Scientist: The target is an RNA polymerase sigma factor 54 DNA-binding domain-containing protein from Gammaproteobacteria: MFFSSKVRTLGGGNCSSIVIKSFIKKIINTENHDKPFSDIQISSILNKQGLKVARRTVAKYREEMGFLSSSMRKKNYKLTFKGN

The starting nanobody, numbered sequentially, is: QVQLQESGGGLVQAGGSLRLSCAASGGTSGLYYMAWFRQAPGKAREFAAGINLILGLTDYEDSVKGRFTISRDNAKNTMYLQMNSLKPEDTAVYYCAAVYYNDDINYRDPNDYEYWGKGTQVTVSS

Backbone model:
């Protein structure tokens, strides 16, 4: 059962890792392939939405989910036949 | 270019409801944030509600929290503002605004938005 729907009202502090990971996934899955979001940019995006997350935590969660660094994602996007 | 068109404004009695719509067209791919601003006579344009188009997260100015609900229909490229329990102080021209991602943007600051609709008048009588 998933109970993390209250993320929208957080004024900082601890958030469910499941929720933070889902947002990181959304950000990466919608990024401009010419300008992938860095971990600091992802952290900034989340913090501006009231989700207090440090860059190193973004990096940790991204790696746990199997997403490459932004520089490596950029290289991969250039080497694939996927669309923009 | 992105074009924004508001609709749904009008005259309503205090306690009533209105639903504003903002239809987005043109180069809408990659838009990051959309918001409703309002400008009462003789006052500065002020943030009312906003929505992050990637994350679906919403933000509300304190005076409208609990009464206004922002939402989006991705299939129609349309943002909505459901306004309930309207008060005379809600009387204003309501503007739809949109912006692409920018590291330095303050989403509550009207000066940081690139695209604007023409506005729709909301008048709440006592």
């Amino acid at each position: 059962m998933f109970f993390s729907s209250k993320v929208r009202t957080l004024g900082g502090g601890n958030c469910s890792s499941i929720v933070i990971k889902s947002f990181i996934k959304k950000i990466i899955n919608t990024e401009n392939h010419d300008k992938p979001f860095s971990d600091i940019q992802i952290s900034s995006i989340l913090n501006k939405q009231g989700l207090k997350v440090a860059r190193r935590t973004v990096a940790k969660y991204r790696e746990e989910m199997g997403f490459l660094s932004s520089s490596m994602r950029k290289k991969n996007y250039k080497l694939t036949f996927k669309g923009n | 270019q992105v074009q924004l068109q508001e609709s749904g404004g009008g005259l309503v009695q205090a306690g009533g409801s209105l639903r504003l719509s903002c239809a987005a067209s043109g180069g809408t791919s990659g838009l990051y944030y959309m918001a409703w601003f309002r400008q009462a006579p003789g006052k500065a344009r002020e943030f009312a509600a906003g929505i992050n188009l990637i994350l679906g997260l919403t933000d509300y100015e304190d005076s409208v929290k609990g009464r206004f609900t922002i939402s989006r229909d991705n299939a129609k490229n349309t943002m909505y503002l459901q306004m309930n329990s309207l008060k005379p102080e809600d009387t204003a021209v309501y503007y739809c605004a949109a912006v692409y991602y920018n590291d330095d943007i303050n989403y509550r600051d009207p000066n940081d938005y690139e695209y604007w609709g023409k506005g729709t008048q909301v008048t709440v009588s006592s």

Colleague: Every structure and outcome here is predicted rather than measured.

Scientist: Can you tell me whether Y33L/D104L, in CDR1 and CDR3, weakens the binder? What do the old residues touch?

Colleague: The starting design, our template, has no reliable pose, so its contacts are unknown. Predicted binding is about equivalent. The variant has no reliable pose either, and the template stays.

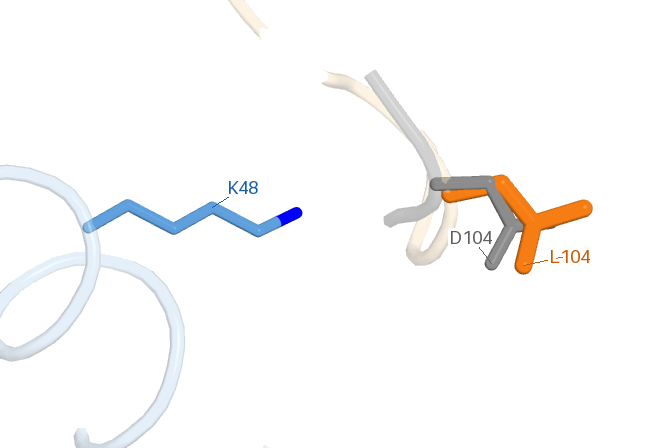
D104L near target K48, with the old side chain gray, the new one orange and target residues blue. These views use one predicted model apiece and draw its polar contacts as dashes; the text follows the consensus of the predictions, so the two can differ.

Scientist: What is the expected affinity change for I54G/L57F, at CDR2 positions whose contacts are also unknown?

Colleague: A predicted decrease. The pose remains uncertain, so contacts can't explain it.

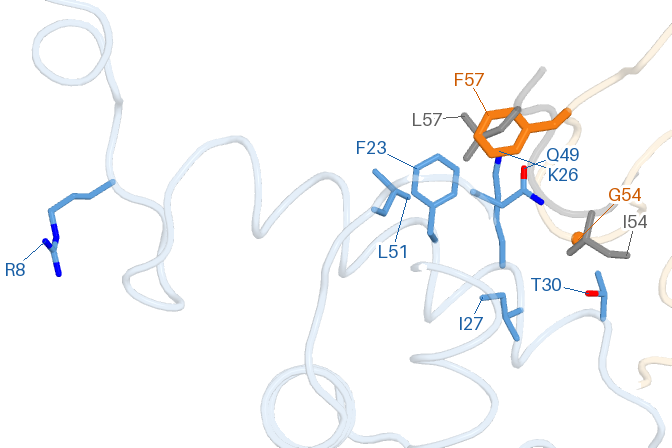
I54G/L57F with target F23, K26, I27, T30, Q49 and L51.

Scientist: Does Y33N/L57D, which makes both positions more polar, lose affinity?

Colleague: Yes, affinity is predicted to fall. No dependable pose emerges, though giving up hydrophobic surface may contribute.

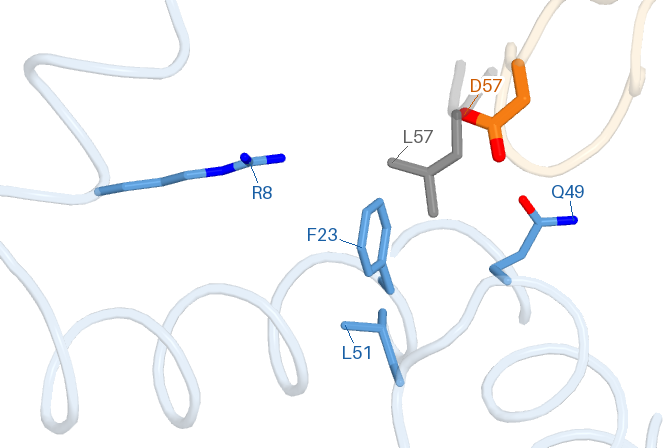
L57D with target R8, F23, Q49 and L51.

Scientist: Predict the consequence of I54M/L55P, in CDR2, for target engagement.

Colleague: Probably weaker engagement, with the pose still unresolved. Proline restricts the backbone and might distort the loop, but I can't separate the mutations.

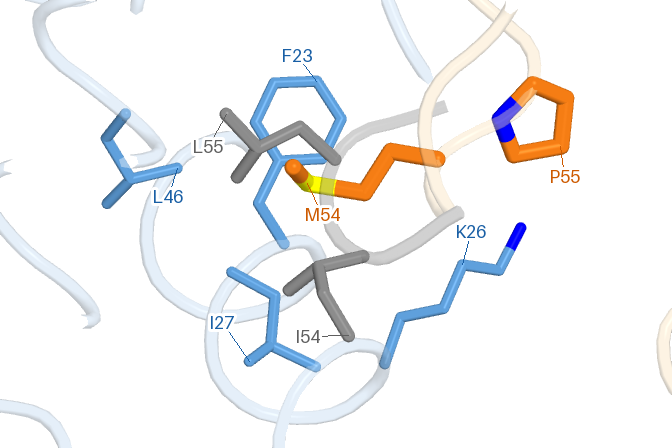
I54M/L55P with target F23, K26, I27 and L46, the old binder overlaid on the new pose.

Scientist: I wonder whether G56D/L57D, adding neighboring negative charges to CDR2, makes a weaker binder.

Colleague: Yes, weaker by prediction, and again without a settled pose. Both variants carrying L57D fare worse, hinting that aspartate is a poor fit there.

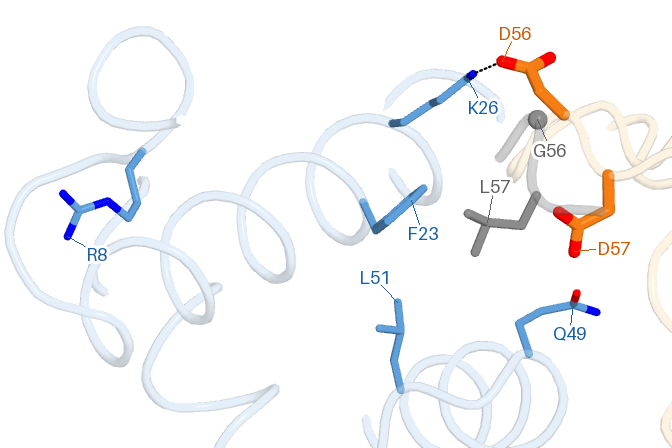
G56D/L57D with target R8, F23, K26, Q49 and L51.

Scientist: What affinity change is expected for I54W/N102R, in CDR2 and CDR3?

Colleague: A predicted increase, so this becomes the template. A pose now emerges, with binder W54 against target T30, in a helix, and F37, in a loop. Binder R102 makes no consistent contact. The broad indole ring plausibly anchors CDR2 on that patch, though neither mutation is tested alone.

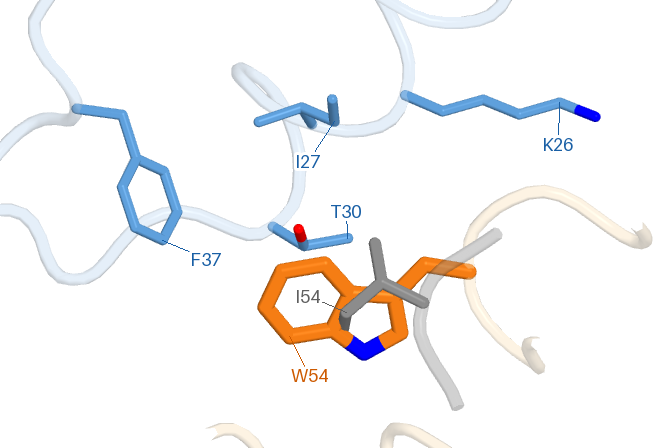
I54W with target K26, I27, T30 and F37.

Scientist: Does W54I/I105A lose affinity? Binder W54 has those contacts, while I105, in CDR3, has no persistent partner.

Colleague: Yes, the prediction is a loss, and the pose becomes uncertain again. R102 is still present, which points toward the tryptophan having helped, but I105A could also be responsible.

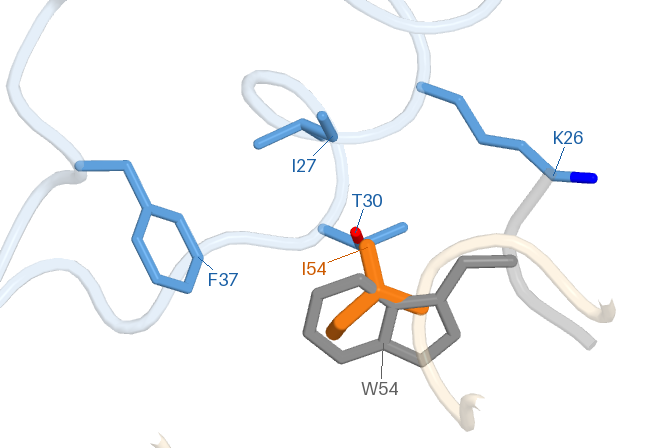
W54I with target K26, I27, T30 and F37.

Scientist: Predict engagement for Y33I/W54L. Binder Y33 only grazes target Q49, and W54 rests on target T30 and F37.

Colleague: Probably weaker. The pose moves: binder L54 meets target F37 and I45, and binder I33 has no steady partner. Binder L55 reaches target I45 and Q49, and binder G30 forms a backbone hydrogen bond with target T30. However, binder N52 loses its hydrogen bond and packing with target Q49, and binder L57 leaves target F23. The new contacts apparently don't make up for those.

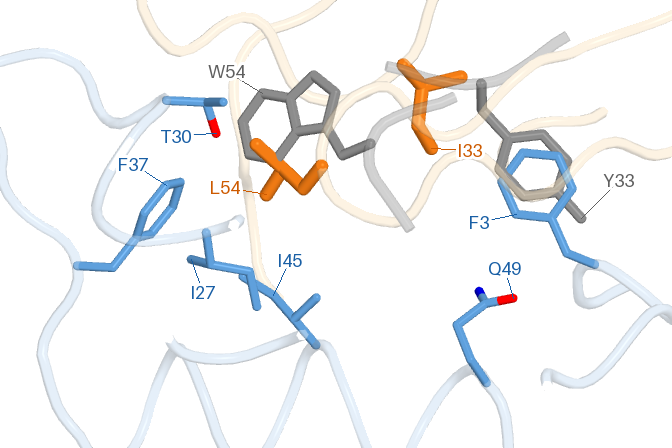
Y33I/W54L with target F3, I27, T30, F37, I45 and Q49.

Scientist: Would N52G/Y107K make a weaker binder? Binder N52, in CDR2, packs and hydrogen-bonds with target Q49, while Y107, in CDR3, brushes target K48 and Q49.

Colleague: Yes, much weaker in the prediction, with no reliable pose. Glycine removes the side chain that meets Q49, and lysine may be repelled by K48. Either could matter.

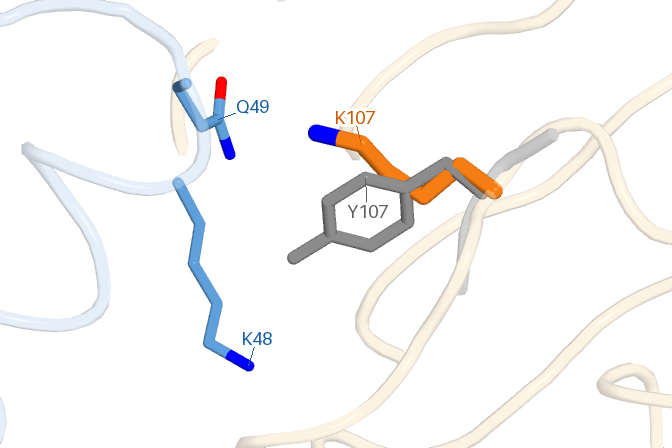
Y107K with target K48 and Q49.

Scientist: What is the expected change for L57T/Y101F? Binder L57 lies against target F23, Q49 and L51, and Y101, in CDR3, against target F37 and I45.

Colleague: A large predicted decrease, and the pose is lost. Phenylalanine keeps the ring, so I suspect the shorter, more polar threonine covers its hydrophobic patch poorly. The missing tyrosine hydroxyl could matter too.

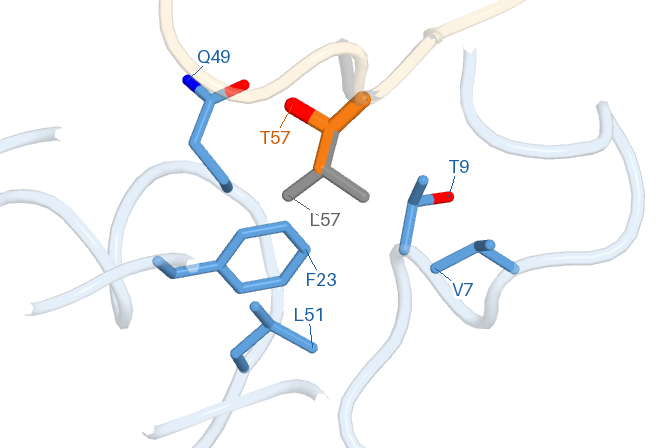
L57T with target F23, Q49 and L51, the variant overlaid on the earlier pose.

Scientist: Does Y33I/T58V lose affinity? Binder Y33 grazes target Q49, and T58, in CDR2, grazes target T9.

Colleague: Yes, a great deal is predicted to go, along with any clear pose. Such light contacts don't explain it. Both Y33I variants fare worse, so the tyrosine might support the binder's loops.

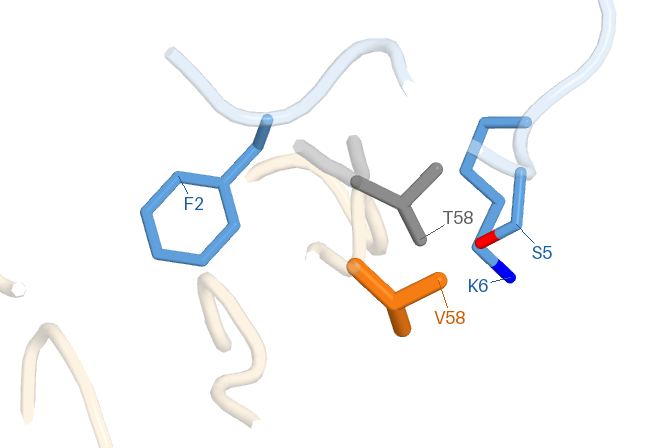
T58V with target F2, S5 and K6.

Scientist: Predict the consequence of Y101M/Y107L. Binder Y101 sits on target F37 and I45, and Y107 skims target K48 and Q49.

Colleague: Probably far weaker engagement, with no dependable pose. Flexible methionine may be a poor substitute for a flat ring on that patch, although the mutations come together.

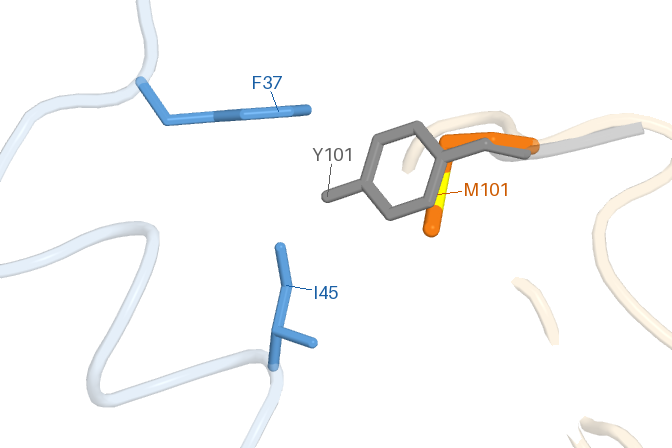
Y101M with target F37 and I45, the variant overlaid on the earlier pose.

Scientist: I wonder whether T58P/Y107L weakens it. Both old residues make only glancing contacts, T58 with target T9 and Y107 with target K48 and Q49.

Colleague: It is predicted to be stronger, in fact, and becomes the template. Binder P58 has no steady contact, and L107 just brushes target Q49. Binder L57 loses target L51, and binder D103 loses a backbone hydrogen bond to target K48. The contacts don't explain the gain, but proline might stiffen CDR2 usefully. Since Y107L is tolerated here, Y101M looks the likelier cause of the previous drop.

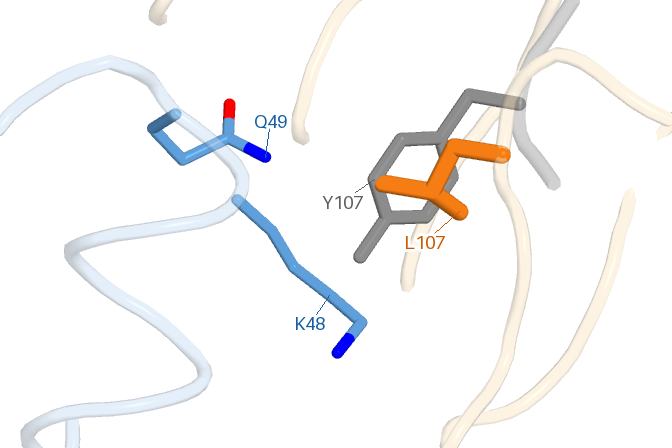
Y107L with target K48 and Q49.

Scientist: What change is expected for W54V/D112S? In this template, binder W54 rests on target F37, and D112, in CDR3, has no regular contact.

Colleague: A large predicted decrease. Binder V54 meets target I27 instead, and S112 makes no steady contact. Binder Y32 gains target I45, but binder N52 loses its hydrogen bond to target Q49. The smaller side chain may sit poorly in this arrangement, or D112S may disturb CDR3.

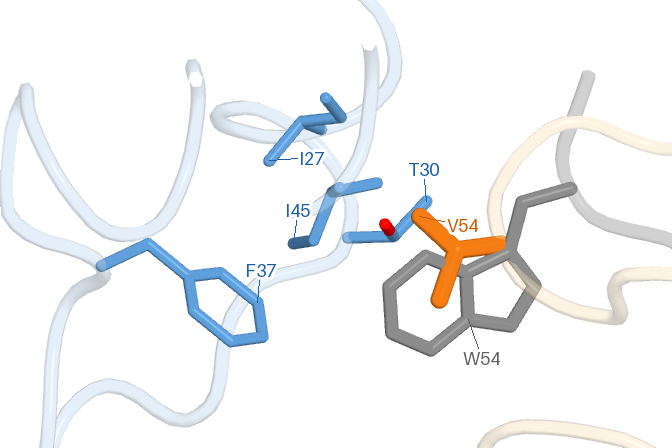
W54V with target I27, T30, F37 and I45.

Scientist: Does W54V/N106D lose affinity? Binder W54 again starts on target F37, and N106, in CDR3, has no lasting partner.

Colleague: Yes, the predicted loss is large. Binder V54 again meets target I27, and D106 finds no steady partner. Binder Y32 gains target I45 and binder L55 gains target Q49, while the N52 hydrogen bond disappears. The resemblance suggests valine doesn't replace tryptophan well in these surroundings, though the partner mutations may contribute.

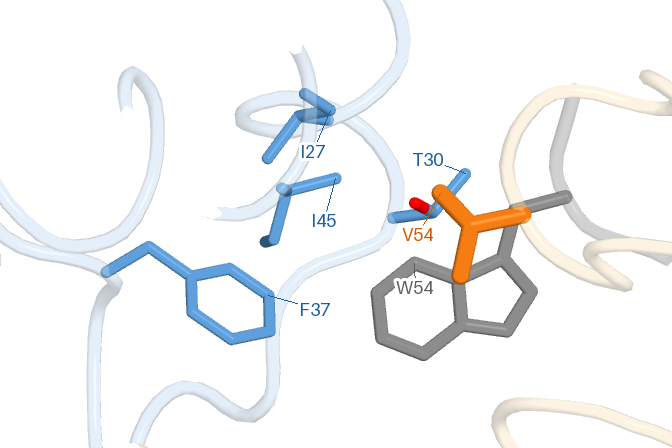
W54V with target I27, T30, F37 and I45.

Scientist: Predict engagement for G50L/W54V. Binder G50, at the base of CDR2, has no steady contact, and W54 lies on target F37.

Colleague: Probably much stronger, and this becomes the template. Binder V54 now nestles against target K26 and T30, while L50 lightly touches target Q49. Binder Y32 gains target I45, binder L107 gains target K48, and binder L57 forms a backbone hydrogen bond with target Q49. The N52 hydrogen bond goes here too, so its loss alone can't explain the earlier drops. Leucine may reposition CDR2 so that valine fits, but G50L is never tested alone.

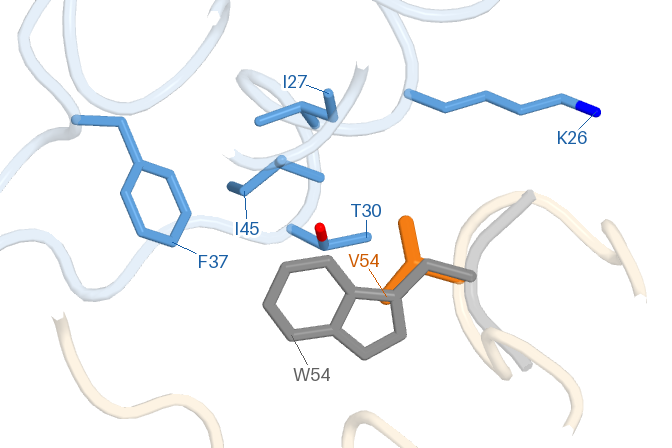
W54V with target K26, I27, T30, F37 and I45.

Scientist: Which design is best overall, and what does this target want?

Colleague: That last one, carrying G50L/I54V/T58P/N102R/Y107L, has a confident modelled interface and is predicted to bind far better than the start: QVQLQESGGGLVQAGGSLRLSCAASGGTSGLYYMAWFRQAPGKAREFAALINLVLGLPDYEDSVKGRFTISRDNAKNTMYLQMNSLKPEDTAVYYCAAVYYRDDINLRDPNDYEYWGKGTQVTVSS

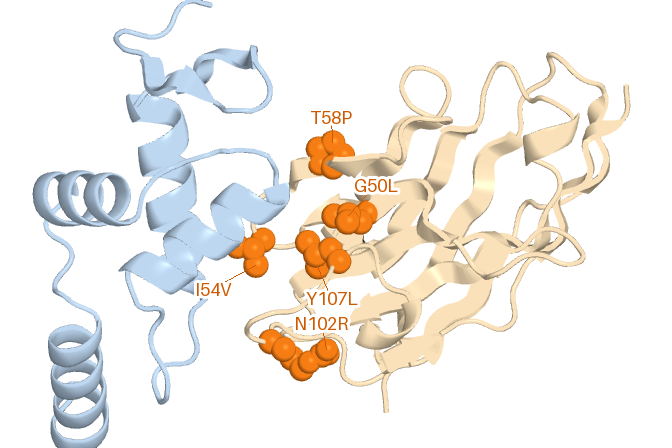
The final complex, with the target pale blue, the binder pale orange and side chains that differ from the start as orange spheres.

Colleague: The predictions favor hydrophobic CDR2 side chains along the target's helical surface: binder V54 on target K26 and T30, L55 on target F23, K26 and I27, and L57 on target F23 and Q49. Valine at 54 is favored only alongside L50.

They also favor aromatic rings, binder Y32 and Y101, over target F37 and I45, and aliphatic side chains, binder I105 and L107, against target K48, presumably along its hydrocarbon stem. At the polar sites, binder D103 hydrogen-bonds to target Q41, while target Q49 packs with binder N52 and takes a backbone hydrogen bond with binder L57.

Although all the evidence comes from paired mutations, the predictions argue against polar or acidic residues at binder position 57, replacing Y101, isoleucine at 33, glycine at 52 or 54, proline at 55 and lysine at 107.